Mutating a minibinder against phosphoenolpyruvate--glycerone phosphotransferase

Target, phosphoenolpyruvate--glycerone phosphotransferase: MDTGDSTVGIVLVSHSRKLAEGLRDLVAQLGSAGGRVFCAGGTDDDGIGTSYDRVSEAVAAADAGAGVVVLPDIGSAVLTARMVLEDLDRADALVVDAPFVEGAVAAAVTAATGGALSAVAEAAREARGQPKFPS

Starting minibinder: NNNLKGKHLPLHDIFEYFIEKGGNVLVILSILLARRKKTGKYYLDVMIDIIRQGKPWEVYDFTIPVESEEEGEEVVEEIAEEVEELAEELAEEQ

A model of the two together, with the target as the first chain:
């Protein structure tokens, strides 16, 4: 594949494998086929929690040369995502402080339209300001 | 229960506790016991989320250096006991 025309990869890190996969499935129906959304959910034994290895593998899979945005849900997902990226030590892999669902949607749509890493990360971050009930 | 895994421990272990008290307090205690690649020193990366009825979601995080994996595991247990007590106190303050 041509890495010079790559899409930003998105990694969803959740305590629940099912939650991460469900969010990926939702996003896939809203975004183009060109979106690159990957999951790291649950412990190594598919229990509730976080797996360093699953996060690390998802980040590697998501990297097509345009960078990676990592979106954790809560608790240890945040810590694990930070540690994986600290160990990777690359400027083009970012953990973004965003609401899990709304941030994933915003990131995926932006990535699918060809947004660069910084635009994808900012779109996810800005989702925090999106009320469900405007007024 | 993997002795070979225990003898060839990864550079990190994850501990997480969901502590619910009185139907009105949830505390999520998340601890990463890790070893810094550059210095070889062990540390705990601790995150505490406090969710209480009628209050904003609070998040606290901090790092604690430890001398070994064994000390780290002992400190994890101590923190878990302290946070359990904190959660109970918060629930009683209602």
């Amino acid at each position: 594949m041509d890495t010079g025309d790559s899409t930003v990869g998105i990694v969803l890190v959740s305590h629940s494998r099912k939650l991460a996969e469900g969010l990926r499935d939702l996003v896939a129906q809203l975004g183009s086929a060109g979106g690159r959304v990957f999951c790291a959910g649950g412990t190594d034994d598919d229990g509730i929690g976080t797996s360093y290895d699953r996060v690390s593998e998802a980040v590697a899979a998501a990297d097509a040369g345009a960078g990676v945005v990592v979106l954790p849900d809560i608790g240890s997902a945040v810590l694990t995502a930070r540690m994986v990226l600290e160990d990777l030590d690359r400027a083009d892999a970012l953990v973004v402080d965003a609401p899990f669902v709304e941030g994933a949607v915003a990131a995926a749509v932006t990535a699918a339209t060809g947004g660069a890493l910084s635009a994808v990360a900012e779109a996810a971050r800005e989702a925090r300001g999106q009320p469900k009930f405007p007024s | 229960n993997n002795n070979l895994k225990g003898k060839h421990l990864p550079l990190h272990d994850i501990f997480e506790y969901f502590i619910e008290k009185g139907g009105n307090v949830l505390v999520i205690l998340s601890i990463l016991l890790a070893r810094r690649k550059k210095t070889g020193k062990y540390y705990l990366d601790v995150m505490i989320d406090i969710i209480r009825q009628g209050k904003p979601w609070e998040v606290y995080d901090f790092t604690i250096p430890v001398e070994s994996e064994e000390e780290g595991e002992e400190v994890v247990e101590e923190i878990a006991e302290e946070v359990e007590e904190l959660a109970e106190e918060l629930a009683e303050e209602q």

All structures and outcomes here are computed predictions, not laboratory measurements.

1. Q: The starting binder is the first working design. Its H12 rests against target Y52, its L32 lies on target M83, and its Y43 grazes M83. Would H to L at position 12, L to M at position 32 and Y to N at position 43 strengthen its predicted grip? A: No, the predicted grip is far weaker. The variant has no reliable placement on the target. Disturbed packing around Y52 and M83 may be responsible, but no single mutation can be blamed.

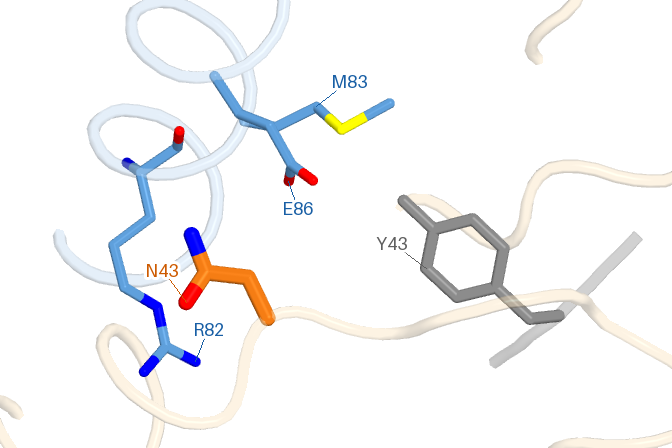
Y to N at position 43, overlaid on the earlier pose near target R82, M83 and E86, with the old side chain gray, the new one orange and target residues blue. Throughout, dashed lines are the polar contacts of just the one model drawn; some don't hold up in repeat predictions, and the text doesn't count them.

2. Q: Binder I31, on the second strand, only brushes target L79. Is any binding benefit expected from I to W at position 31? A: None, it is a predicted liability. No dependable pose emerges. The bulky ring may disturb the strand, whose neighboring S30 and L32 both meet the target.

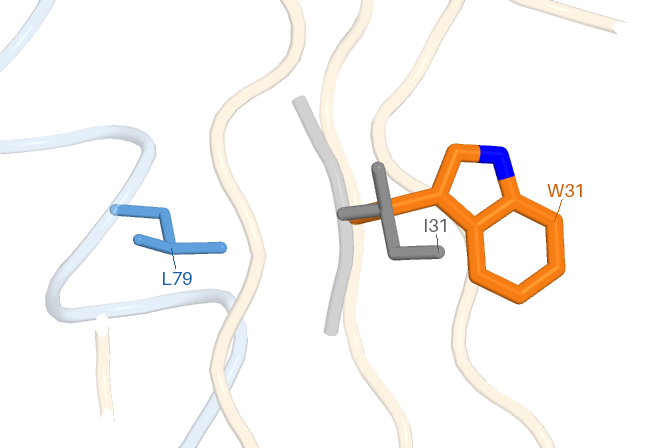
I to W at position 31, beside target L79.

3. Q: Binder H12 touches target Y52, A34 skims target M83, and the loop residue K37 leans on target D87. Do H to N at position 12, A to G at position 34 and K to I at position 37 undermine the working design? A: Yes, predicted binding falls. N12 and I37 keep the same partners, while G34 loses touch. Removing a positive charge beside acidic D87 could contribute, though that mutation is not isolated.

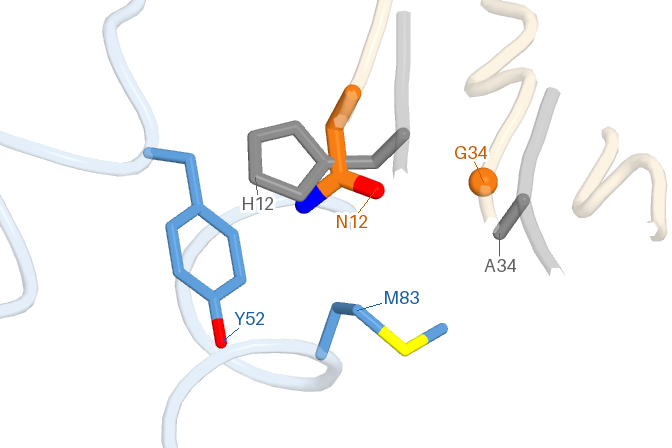
H to N at position 12 and A to G at position 34, with target Y52 and M83.

4. Q: Binder A34 makes only glancing contact with target M83. How does A to L at position 34 change predicted affinity? A: It probably lowers it. L34 does settle against M83, so the contacts do not explain the loss. The larger side chain may crowd a spot better suited to a small one.

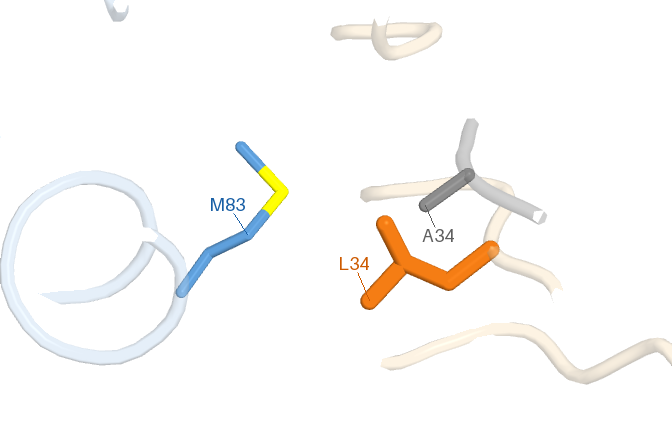
A to L at position 34, beside target M83.

5. Q: Binder H12 sits on target Y52, while F18 and D49 just reach target H15 and G75, respectively. With H to M at position 12, F to S at position 18 and D to L at position 49, is affinity predicted to be gained or lost? A: Neither; modelled affinity is roughly conserved. M12 spans Y52 and M83, and binder A34 closes on M83, but S18 and L49 make no lasting contact. The old contacts at 18 and 49 may be minor, or the added nonpolar packing may offset their loss.

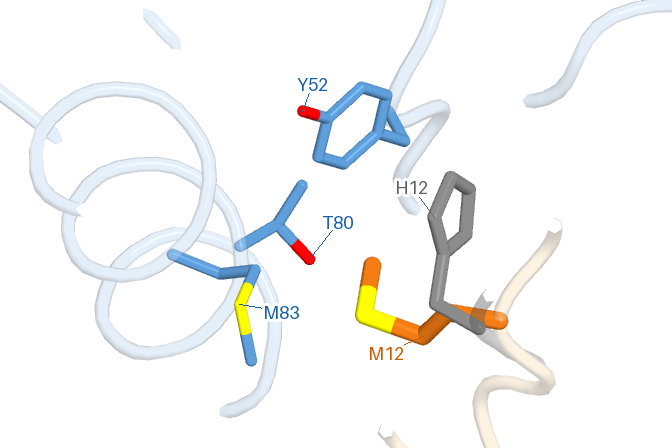
H to M at position 12, with target Y52, T80 and M83.

6. Q: Binder F18 grazes target H15, A34 grazes target M83, and D61 forms a salt bridge with target R82. Could F to A at position 18, A to G at position 34 and D to Y at position 61 cost some predicted grip? A: No, the computed grip stays about as before. A18 loses contact, G34 still skims M83, and Y61 lies against L79 and R82, hydrogen bonding to the latter. Binder D45 also loses its salt bridge to R82, while binder R36 gains one to target E86 and binder H12 reaches M83. These exchanges may balance out.

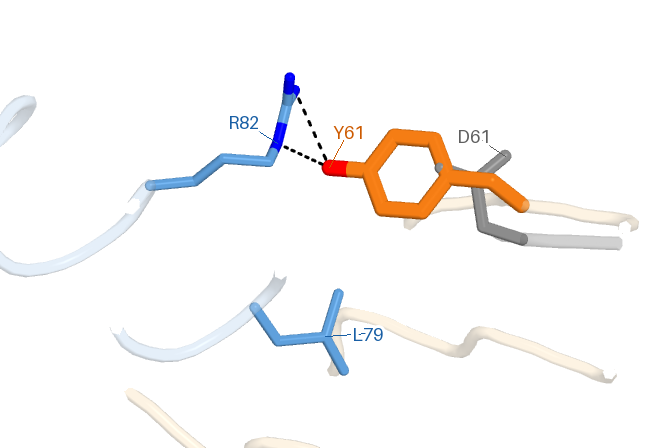
D to Y at position 61, with target L79 and R82.

7. Q: Binder E16 nestles against target H15 and S76, hydrogen bonding to both, including the S76 backbone. Binder W57 covers target I74, and D61 pairs with target R82. Would E to Q at position 16, W to I at position 57 and D to Y at position 61 strengthen predicted binding? A: No, the modelled grip weakens sharply. The binder finds no reliable pose. Y61 was tolerated in trial 6, which points toward the other mutations. Glutamine keeps the shape of glutamate but lacks its charge and swaps an acceptor for a donor, which may spoil the hydrogen bonds.

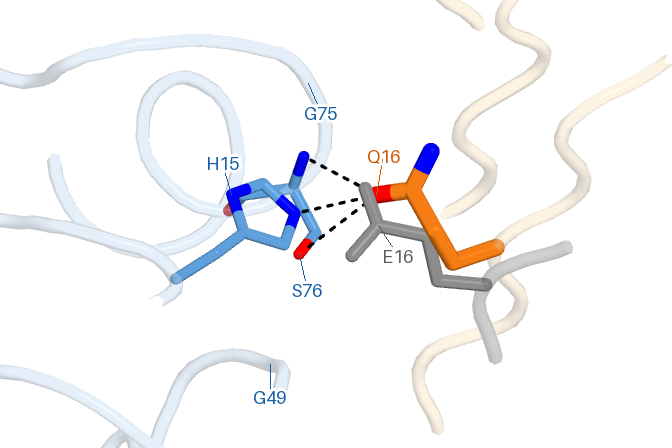
E to Q at position 16, with target H15, G75 and S76.

8. Q: Binder L11 has no stable partner, M47 lies across target G75, V78 and L79, and D49 just reaches G75. Is any binding benefit expected from L to F at position 11, M to R at position 47 and D to E at position 49? A: Yes, a predicted benefit, and this becomes the working design. F11 brushes target M83, R47 keeps the packing of methionine, and E49 hydrogen bonds to the G75 backbone, plausibly thanks to its extra length. Binder H12 and A34 now press on M83, and binder R36 forms a salt bridge with target E86. The credit belongs to the mutations as a group.

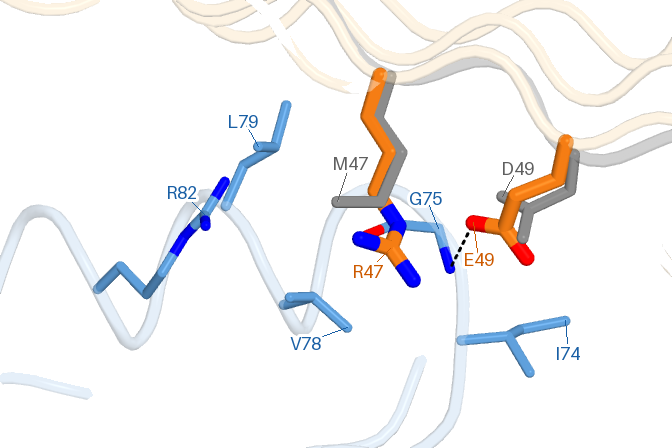
M to R at position 47 and D to E at position 49, with target G75, V78, L79 and R82.

9. Q: Binder E16 still hydrogen bonds to target H15 and S76. Does E to R at position 16 undermine the working design? A: Yes, predicted binding suffers badly. No convincing pose remains. With nothing else changed, the likely reading is that this site needs a hydrogen bond acceptor, whereas arginine is a long, positive donor.

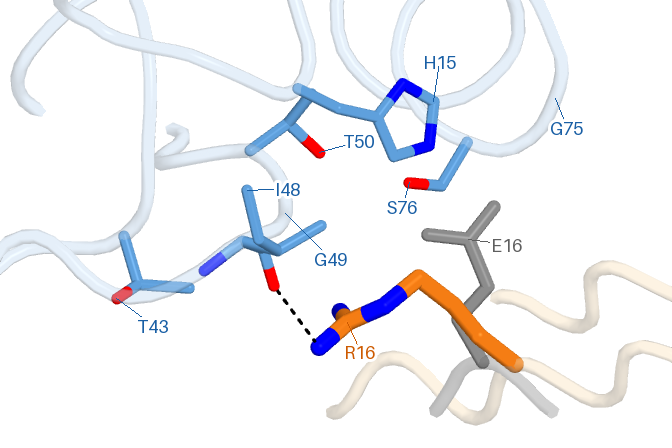
E to R at position 16, with target H15, T50, G75 and S76.

10. Q: Binder E16 engages target H15 and S76, K38 has no regular partner, and D45 now rests on target L79. How do E to S at position 16, K to Q at position 38 and D to E at position 45 change predicted affinity? A: They probably lower it greatly. The placement is again uncertain. Serine is uncharged and likely too short to replace the hydrogen bonds of glutamate, although the other mutations may contribute.

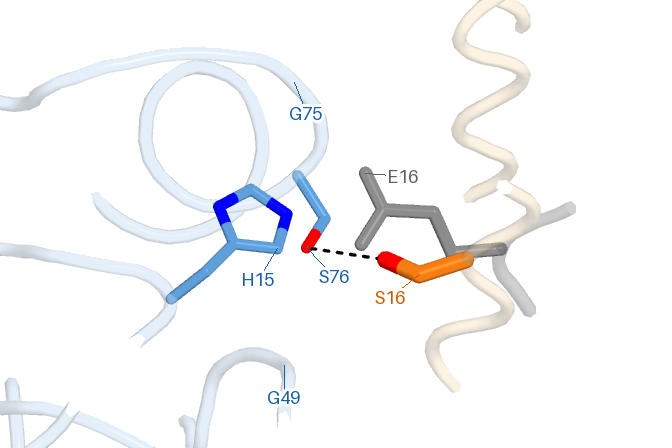
E to S at position 16, with target H15, G75 and S76.

11. Q: Binder H12 touches target Y52 and M83. Binder S30 fits against target G75 and S76, hydrogen bonding to the S76 backbone, and R47 covers target G75, V78 and L79. With H to K at position 12, S to V at position 30 and R to F at position 47, is affinity predicted to be gained or lost? A: A great deal of modelled affinity is lost. No trustworthy pose is found. Valine lacks the hydroxyl of serine, lysine brings charge to a largely nonpolar patch, and phenylalanine is stiffer than arginine. Any of these could matter.

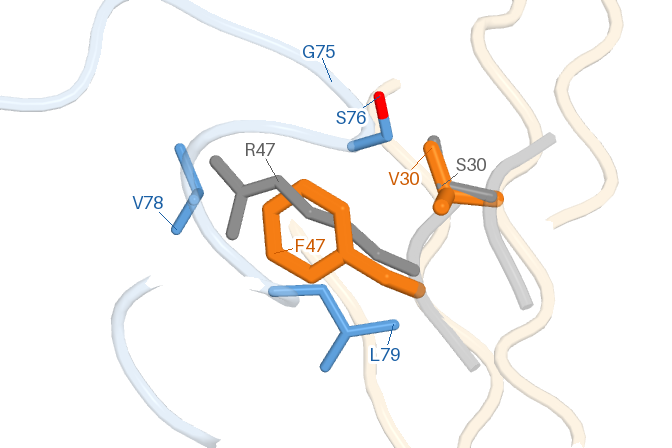
S to V at position 30 and R to F at position 47, with target G75, S76, V78 and L79.

12. Q: Binder R36 forms a salt bridge with target E86. Could R to M at position 36 cost some predicted grip? A: Yes, the computed grip loosens. M36 makes no sustained contact, though binder Y43 moves onto target M83. Neutral methionine cannot pair with E86, and the new packing apparently fails to compensate.

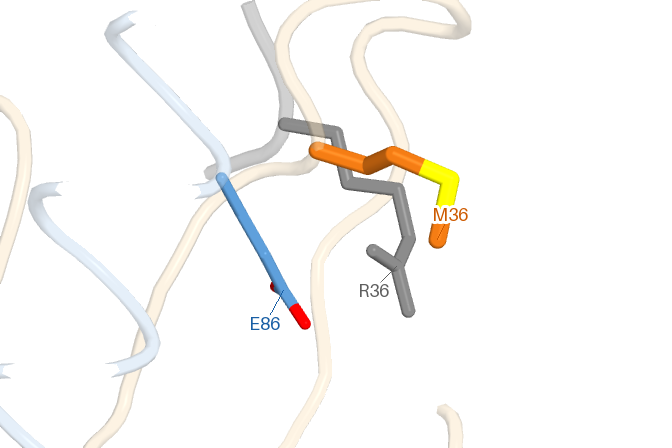
R to M at position 36, with target E86.

13. Q: Binder P10, on the first strand, has no steady hold on the target. Would P to E at position 10 strengthen the predicted grip? A: Yes, predicted binding is far stronger, and the mutation joins the working design. E10 itself only grazes target M83, but the pose shifts. Binder K7 and H8 gain backbone hydrogen bonds to target D87, and binder L4 meets target A60. Binder H12 leaves Y52 and M83, and binder K37 leaves D87. Proline constrains the backbone and lacks an amide hydrogen, so removing it may free this stretch to lie along the target.

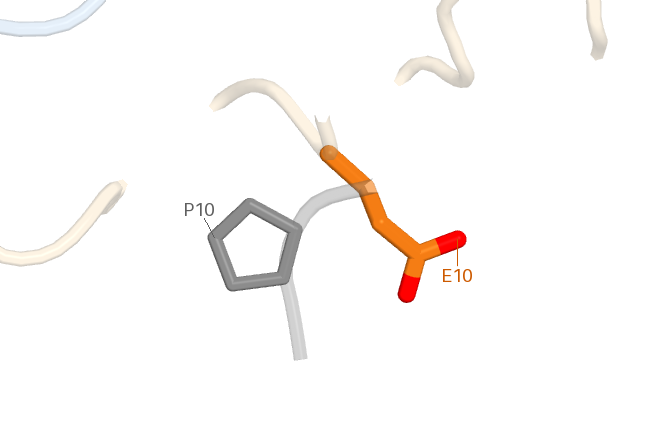
P to E at position 10, with no target residue near enough to be drawn.

14. Q: In the new pose, binder L9 lies against target M83, E86 and D87, with a backbone hydrogen bond to D87. Binder I14 touches target T50, and E16 still holds target H15 and S76. Is any binding benefit expected from L to V at position 9, I to M at position 14 and E to K at position 16? A: None, they are a large predicted liability. V9 keeps the backbone bond but packs only on M83, and M14 moves to target S76 and L79. K16 touches S76 but hydrogen bonds to the target I48 backbone instead. Binder L4, L32 and A34 lose their contacts with A60, L79 and M83, respectively. Given trial 9, the charge reversal is the leading suspect.

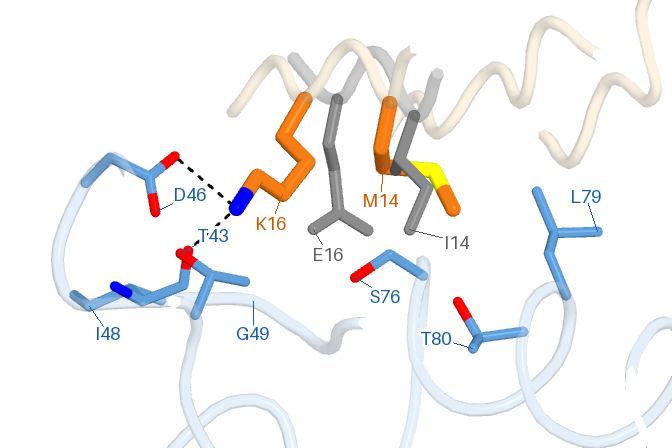
E to K at position 16 and I to M at position 14, with target I48, S76 and L79.

15. Q: Binder W57 reaches from a loop onto target I74. Does W to L at position 57 undermine the working design? A: No, predicted binding keeps pace, and the working design retains W57. L57 makes no consistent contact, suggesting that the ring on I74 adds little in this pose.

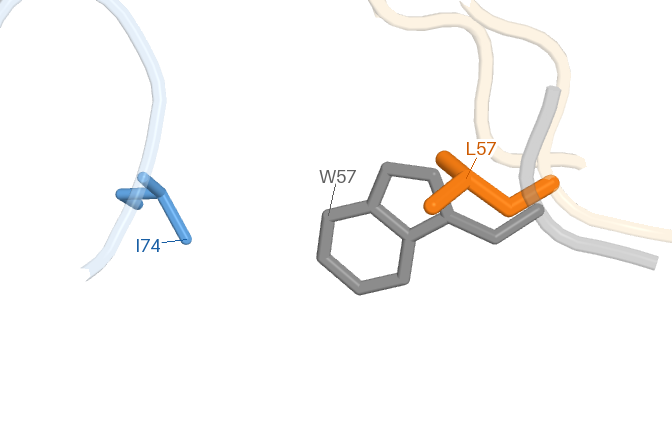
W to L at position 57, with target I74.

16. Q: Binder R47 stretches over target G75, V78 and L79, close to the like charge of target R82. How does R to F at position 47 change predicted affinity? A: It probably lowers it by a large margin, despite removing that charge. F47 keeps G75 and V78 but misses L79. Binder L4, L9 and I14 also lose contact with target A60, E86 and T50, respectively. Methionine and arginine both covered this patch, suggesting that a flexible chain fits where a rigid ring does not.

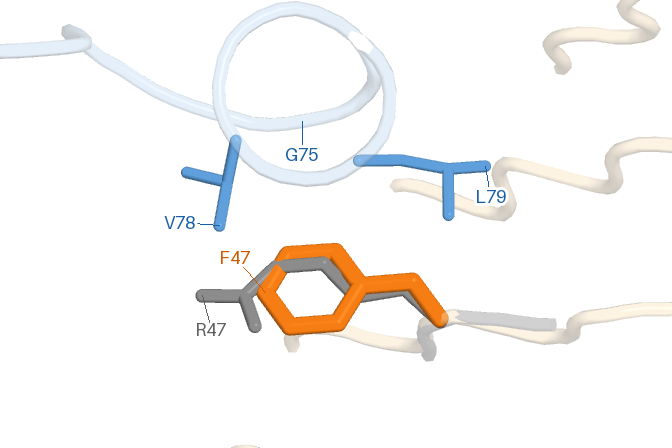
R to F at position 47, with target G75, V78 and L79.

The best design comes from trial 13 and is predicted to bind far better than the start, with a confidently modelled interface. It carries P to E at position 10, L to F at position 11, M to R at position 47 and D to E at position 49.

Final minibinder: NNNLKGKHLEFHDIFEYFIEKGGNVLVILSILLARRKKTGKYYLDVRIEIIRQGKPWEVYDFTIPVESEEEGEEVVEEIAEEVEELAEELAEEQ

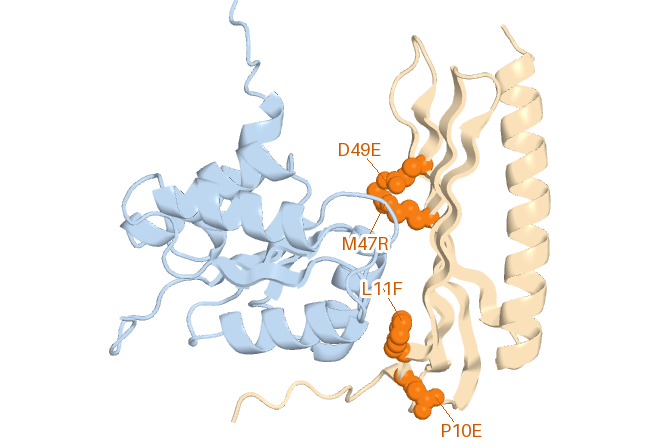
The whole final complex, with the target pale blue, the binder pale orange and side chains that differ from the start as orange spheres.

For this target, the predictions favor glutamate at binder position 16, hydrogen bonding to target H15 and S76; every variant replacing it fares far worse. Nearby, binder S30 and E49 bond to the target backbone at S76 and G75, though neither is tested alone. Position 47 appears to need a long, flexible side chain across target G75, V78 and L79. Binder L9, F11, L32 and a small A34 provide nonpolar packing around target M83, with F11 also reaching Y52. Replacing proline at position 10 is favored, apparently because it lets the backbone of binder residues 7 to 9 bond to target D87.

At the edges, binder R36 opposite target E86 is predicted to help in the earlier pose, while W57 and the salt bridge from binder D61 to target R82 look replaceable. The predictions argue against a positive charge at position 16, tryptophan at 31, leucine at 34 and phenylalanine at 47.